Scientist: The target is the saposin B-type domain of rabbit pulmonary surfactant-associated protein B. Its site is a largely helical, hydrophobic surface.

Target sequence: ADDLCQECQDIVNILTKMTKEAIFQDTIRKFLEHECDVLPLKLLVPQCHHVLDVYFPLTITYFQSQINAKAICQHLGLCQPGS

Starting minibinder, 93 residues: SNEDVIRFFRRVLRLLKRARRRARRKAKTKEEKFKLALVDFFIDLLEELFEEFKKLAEKGDEEDEEELIKLTNLMGFAAFMAIMLSGQILANH

Co-folded model of the target and the binder:
Amino acid sequence: ADDLCQECQDIVNILTKMTKEAIFQDTIRKFLEHECDVLPLKLLVPQCHHVLDVYFPLTITYFQSQINAKAICQHLGLCQPGS
Amino acid sequence: SNEDVIRFFRRVLRLLKRARRRARRKAKTKEEKFKLALVDFFIDLLEELFEEFKKLAEKGDEEDEEELIKLTNLMGFAAFMAIMLSGQILANH
Repeated sequence: ADDLCQECQDIVNILTKMTKEAIFQDTIRKFLEHECDVLPLKLLVPQCHHVLDVYFPLTITYFQSQINAKAICQHLGLCQPGS
Repeated sequence: SNEDVIRFFRRVLRLLKRARRRARRKAKTKEEKFKLALVDFFIDLLEELFEEFKKLAEKGDEEDEEELIKLTNLMGFAAFMAIMLSGQILANH
């Protein structure tokens, strides 16, 4: 077994578990809401919040549905196909 | 522990820089190059957050514990995004 392949999968698995935690999602949402509020063009602030409100949960759900640690690490070139 | 977090994200950064190098070589289309710019953004963000994490962890003040947790989650977010985008670029190749 390739040590880089296993290390990649361990990293992906840990990060995936983090994304499922409510504290993770709440932290990221609050961070992004703050980033909207400090945009230099204040005209864009309401649109920024609209995009965040609609797409943040969809993006999280979409990425979680696509996660396969072995496949991701194969695409990154760290695991051999068919292992 | 803060040391465990530091060790983990050092490993993450090594992996991300390898993935970015590969994605940079392979990205051809406009969509792939936009994703590559996002990969660069998230890696830069992770490095910035990591330096801040290390500074607060070195201070050792217990009043900073909530900030260290916040930084850990933001670092995880940046890492997750960079990995997923790099994978999307490379999956086409």

How do they meet?

Colleague: Every structure and outcome here is computed rather than measured. Binder helix 1 covers target I11, L15 and L78, with binder R11 forming a salt bridge to target E7. Helix 3 lies across target F24, I28, F63 and I72.

Scientist: Where does L74I+Q88E land relative to the start?

Colleague: Slightly above it in the prediction, so it becomes the parent sequence. Binder I74 keeps target I28 and F31 but leaves T27, while E88 settles against target F63, which glutamine only grazed. Either edit could be responsible.

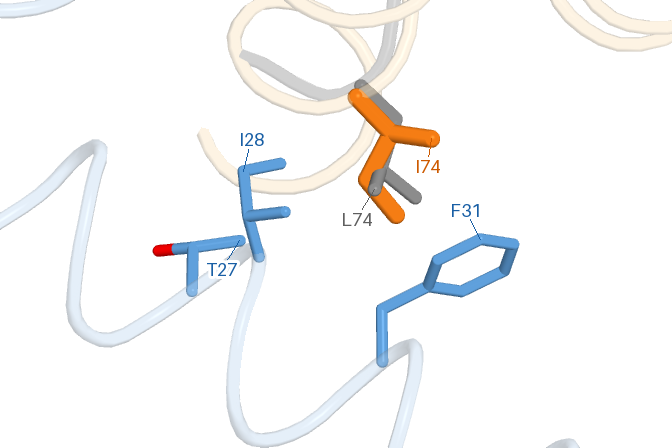
L74I beside target T27, I28 and F31, with the old side chain gray, the new one orange and target residues blue. Dashes in these pictures mark polar contacts in a single prediction; the discussion ignores those that don't recur across predictions.

Scientist: Does K70H+A79W hold the target more tightly?

Colleague: Seemingly not; its predicted grip loosens greatly. In the parent sequence, K70 brushes target T27 and A79 rests against target L15. Tryptophan may overfill alanine's space, but there is no reliable pose to check.

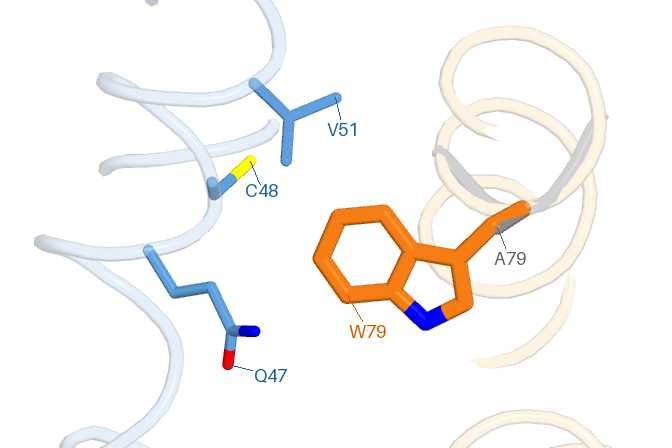
A79W with target Q47, C48 and V51, the old binder laid onto the new pose.

Scientist: Is binding worse or better with V12A+G87Y?

Colleague: Better, as modelled, and both edits carry forward. Binder A12 still meets target I11. Glycine hardly reached target H75 and L76, whereas Y87 lies against I72 and H75. Binder R22 also gains a hydrogen bond to target H75's backbone. The ring plausibly fills vacant space, though its contribution isn't isolated.

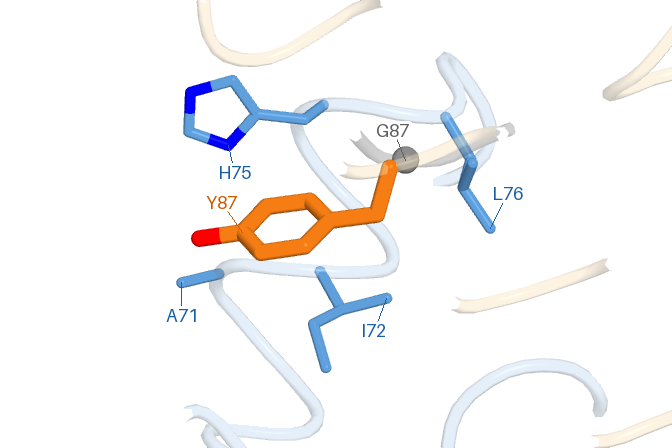
G87Y beside target A71, I72, H75 and L76.

Scientist: How would you characterise R22H+G76E+A79L+E88Y?

Colleague: Very unfavourable: predicted binding suffers, and the binder's placement is uncertain. Histidine may miss the target H75 backbone that R22 reaches, and E76 could bury a charge near target L15, M18 and F24. Enlarging binder A79 and E88 might also crowd target L15 and F63.

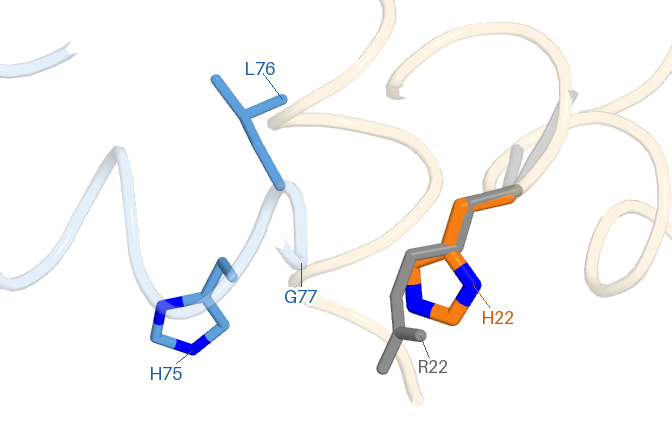
R22H with target H75, L76 and G77, the old binder laid onto the new pose.

Scientist: Where does N73K+F77M land against the parent sequence?

Colleague: Below it, by prediction. Binder F77 spans target F24, I28, L32, F56 and I60; methionine keeps I28 and F56 but shifts toward A22 and Y55. Binder K73 leaves target F24 and T27 and hydrogen-bonds to Q25, and binder R11 loses its salt bridge. The new contacts apparently don't repay the losses.

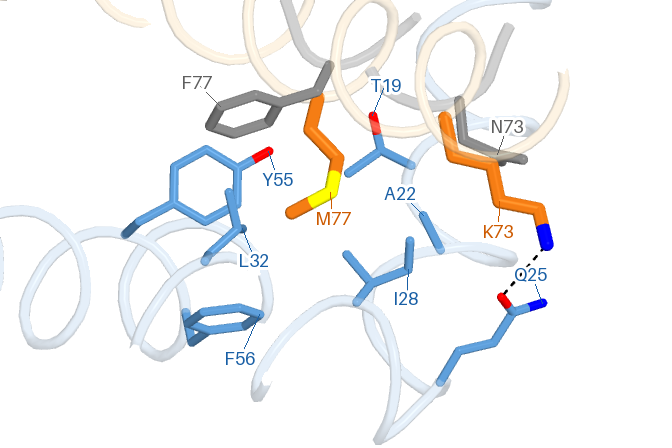
N73K+F77M among target A22, Q25, I28, L32, Y55 and F56.

Scientist: Does Y87N+E88Q hold on more tightly?

Colleague: Seemingly not; its modelled grip stays similar, so the parent sequence stands. Binder N87 still touches target I72 and hydrogen-bonds to H75, while Q88 stays against target F63. A polar bond may substitute for the ring's packing.

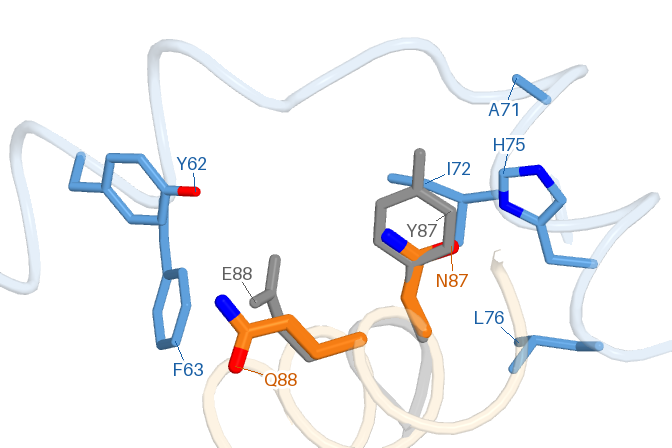
Y87N+E88Q beside target Y62, F63, I72 and H75.

Scientist: Is binding worse or better with A12M+L15W?

Colleague: Far worse, the prediction says. Binder A12 and L15 share target I11, with the leucine also reaching target C8 and L78. Enlarging both could push helix 1 away, but no dependable arrangement emerges to confirm that.

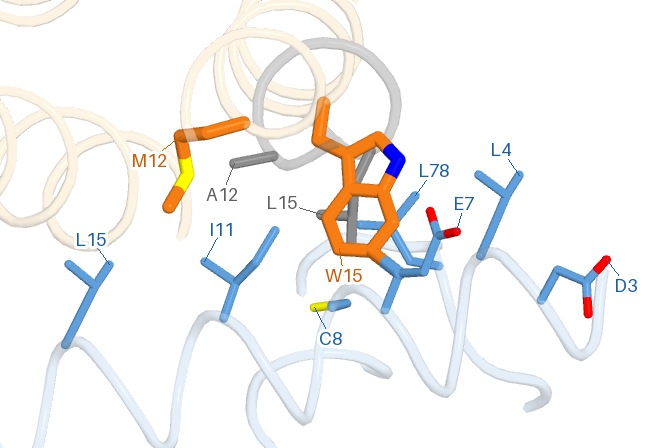
A12M+L15W near target E7, C8, I11 and L78.

Scientist: What is the effect of G76F+F77V+F80I+S86W?

Colleague: Strongly unfavourable for computed binding, with the pose unresolved. Binder F77 and F80 cover a broad hydrophobic patch including target F24, F56, I60 and F63, which smaller branched residues may underfill. Meanwhile, binder 76 and 86 gain bulk near target M18 and L76, respectively. These effects can't be separated.

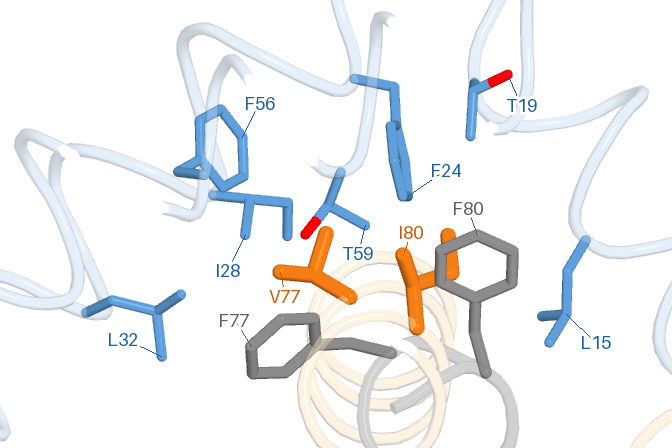
F77V+F80I among target L15, T19, F24, I28, L32 and F56.

Scientist: Where does the I69E+Y87N variant land?

Colleague: On par in the prediction, and it isn't kept. Binder 69 only skims target I23 with either side chain. N87 again hydrogen-bonds to target H75 while touching I72, suggesting this position needn't be aromatic.

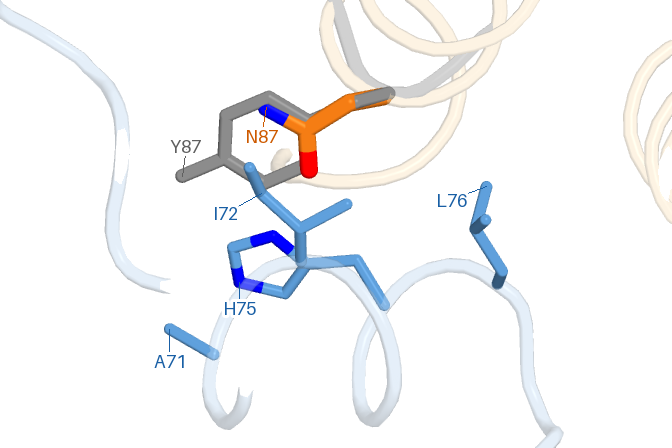
Y87N beside target A71, I72, H75 and L76.

Scientist: Does K28R+N73Q+I83T+A91K hold on more tightly?

Colleague: Seemingly yes, by a slight predicted margin, making it the parent sequence. Where alanine grazed target H75, K91 lies along it and hydrogen-bonds to target Y62. Binder Q73 retains target F24 and T27, T83 eases off target V12, and loop residue R28 makes no lasting contact. Lysine's reach is a plausible, unproven cause.

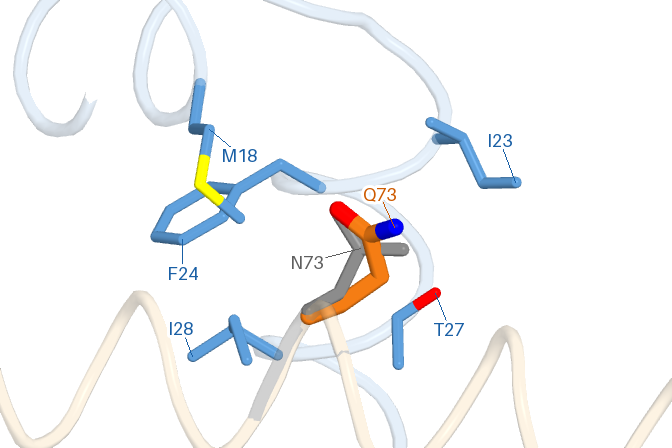
N73Q beside target M18, I23, F24, T27 and I28.

Scientist: Is binding worse or better with F8W+I74H?

Colleague: Much worse, as computed, without a trustworthy pose. Binder F8 sits against target I11, I14 and L15, where tryptophan may be too large. Histidine at binder 74 brings polarity to target I28 and F31, which probably prefer a hydrocarbon neighbour.

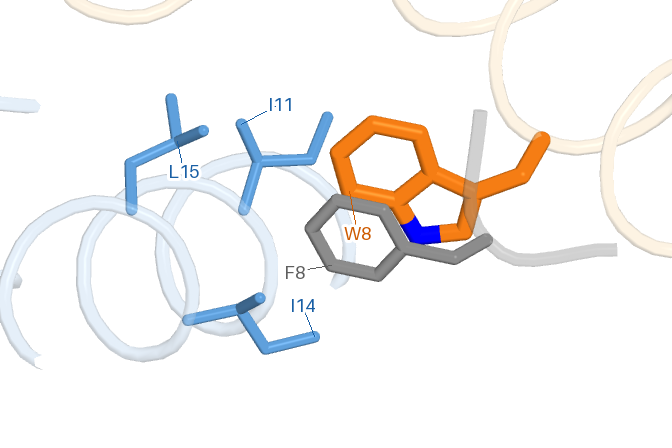
F8W beside target I11, I14 and L15.

Scientist: How would you characterise M84F+K91N?

Colleague: Unfavourable: predicted binding falls sharply. Flexible M84 fits among target F63, I67 and I72; the rigid ring gives up I72 for Y62 and Q66. Binder N91 hydrogen-bonds to target H75 instead of Y62, and binder R22 loses its backbone bond, suggesting the disturbance spreads.

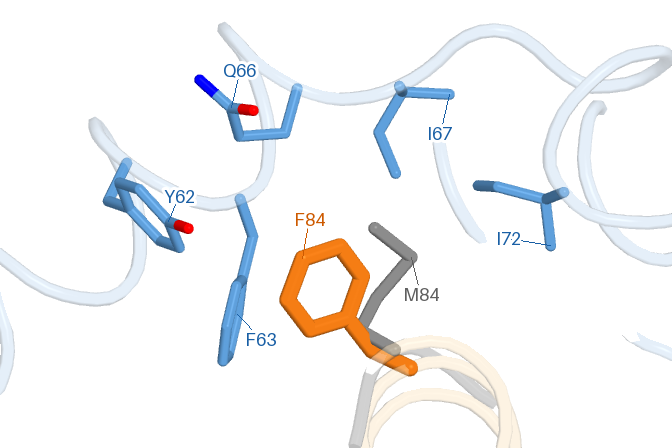
M84F among target Y62, F63, Q66, I67 and I72.

Scientist: Where does F8L+Q73V land?

Colleague: Level with the parent sequence, by prediction, so neither edit stays. Binder L8 keeps target I14 but loses I11 and L15, while V73 adds target I28 to F24 and T27. The edits may offset each other, or each may matter little.

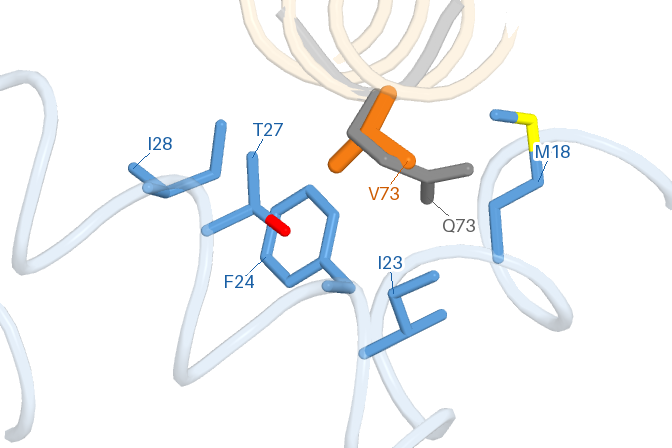
Q73V beside target M18, I23, F24, T27 and I28.

Scientist: Does I74L+Y87G+E88Q+K91A grip more tightly?

Colleague: Seemingly not; its modelled grip is far looser. These edits restore starting residues. L74 regains target T27, but G87 gives up the packing against target I72 and H75, and binder 88 and 91 lose their hydrogen bonds to target Y62. Binder R11's salt bridge goes too. Together, those losses probably explain the drop.

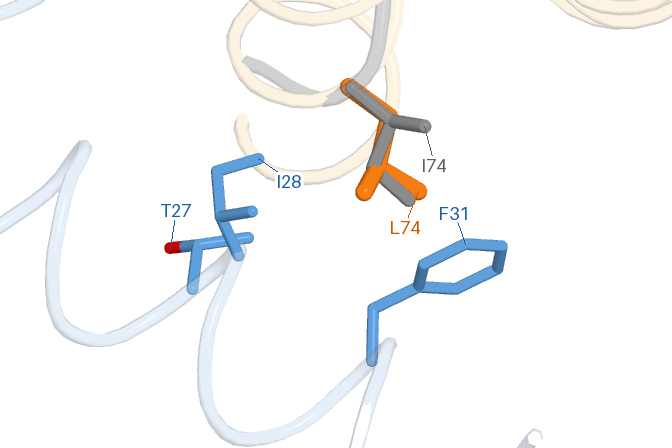
I74L beside target T27, I28 and F31.

Scientist: Is binding worse or better with L15I+E88P?

Colleague: Far worse in the prediction. Binder I15 keeps target C8 and L78 but loses E7 and I11, and binder R11's salt bridge breaks. P88 abandons target Y62 and F63, and proline may also distort helix 3.

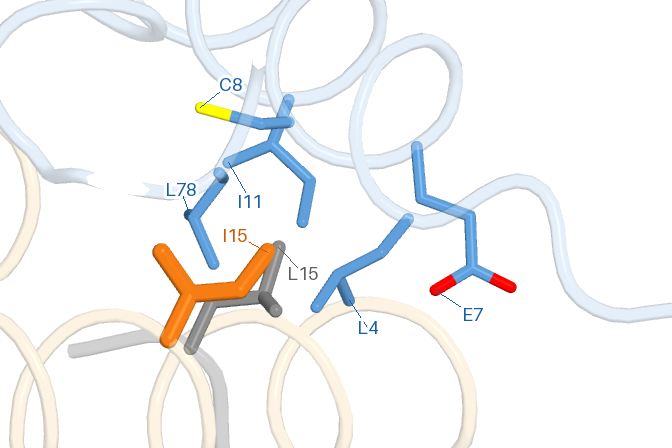
L15I beside target L4, E7, C8, I11 and L78.

Scientist: Which design comes out best overall?

Colleague: The one carrying V12A+K28R+N73Q+L74I+I83T+G87Y+Q88E+A91K. It is predicted to bind far better than the start, with a confidently modelled interface.

Its sequence: SNEDVIRFFRRALRLLKRARRRARRKARTKEEKFKLALVDFFIDLLEELFEEFKKLAEKGDEEDEEELIKLTQIMGFAAFMATMLSYEILKNH

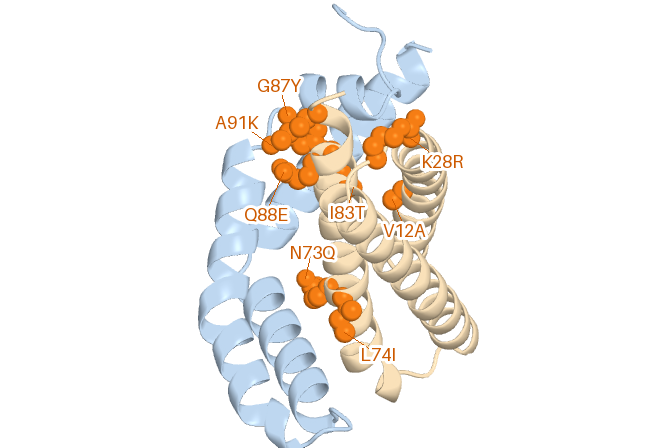
The final complex, target pale blue and binder pale orange, with side chains that differ from the start as orange spheres.

Scientist: What does this target want from a binder?

Colleague: The predictions favour a hydrophobic centre on the binder: aromatic F77 and F80, flexible M84, aliphatic I74 and L15, phenylalanine or leucine at 8, and small residues at 12, 76 and 79. Around it, they favour R11 pairing with target E7, R22 reaching the backbone near target H75, tyrosine or asparagine at 87 against target I72 and H75, and long polar residues at 88 and 91 near target Y62. Binder 73 tolerates asparagine, glutamine or valine.

They argue against crowding the small positions, shrinking the central aromatics, putting polar groups into the hydrophobic centre, or placing proline in helix 3. Every variant combines edits, so each single-position preference remains an inference.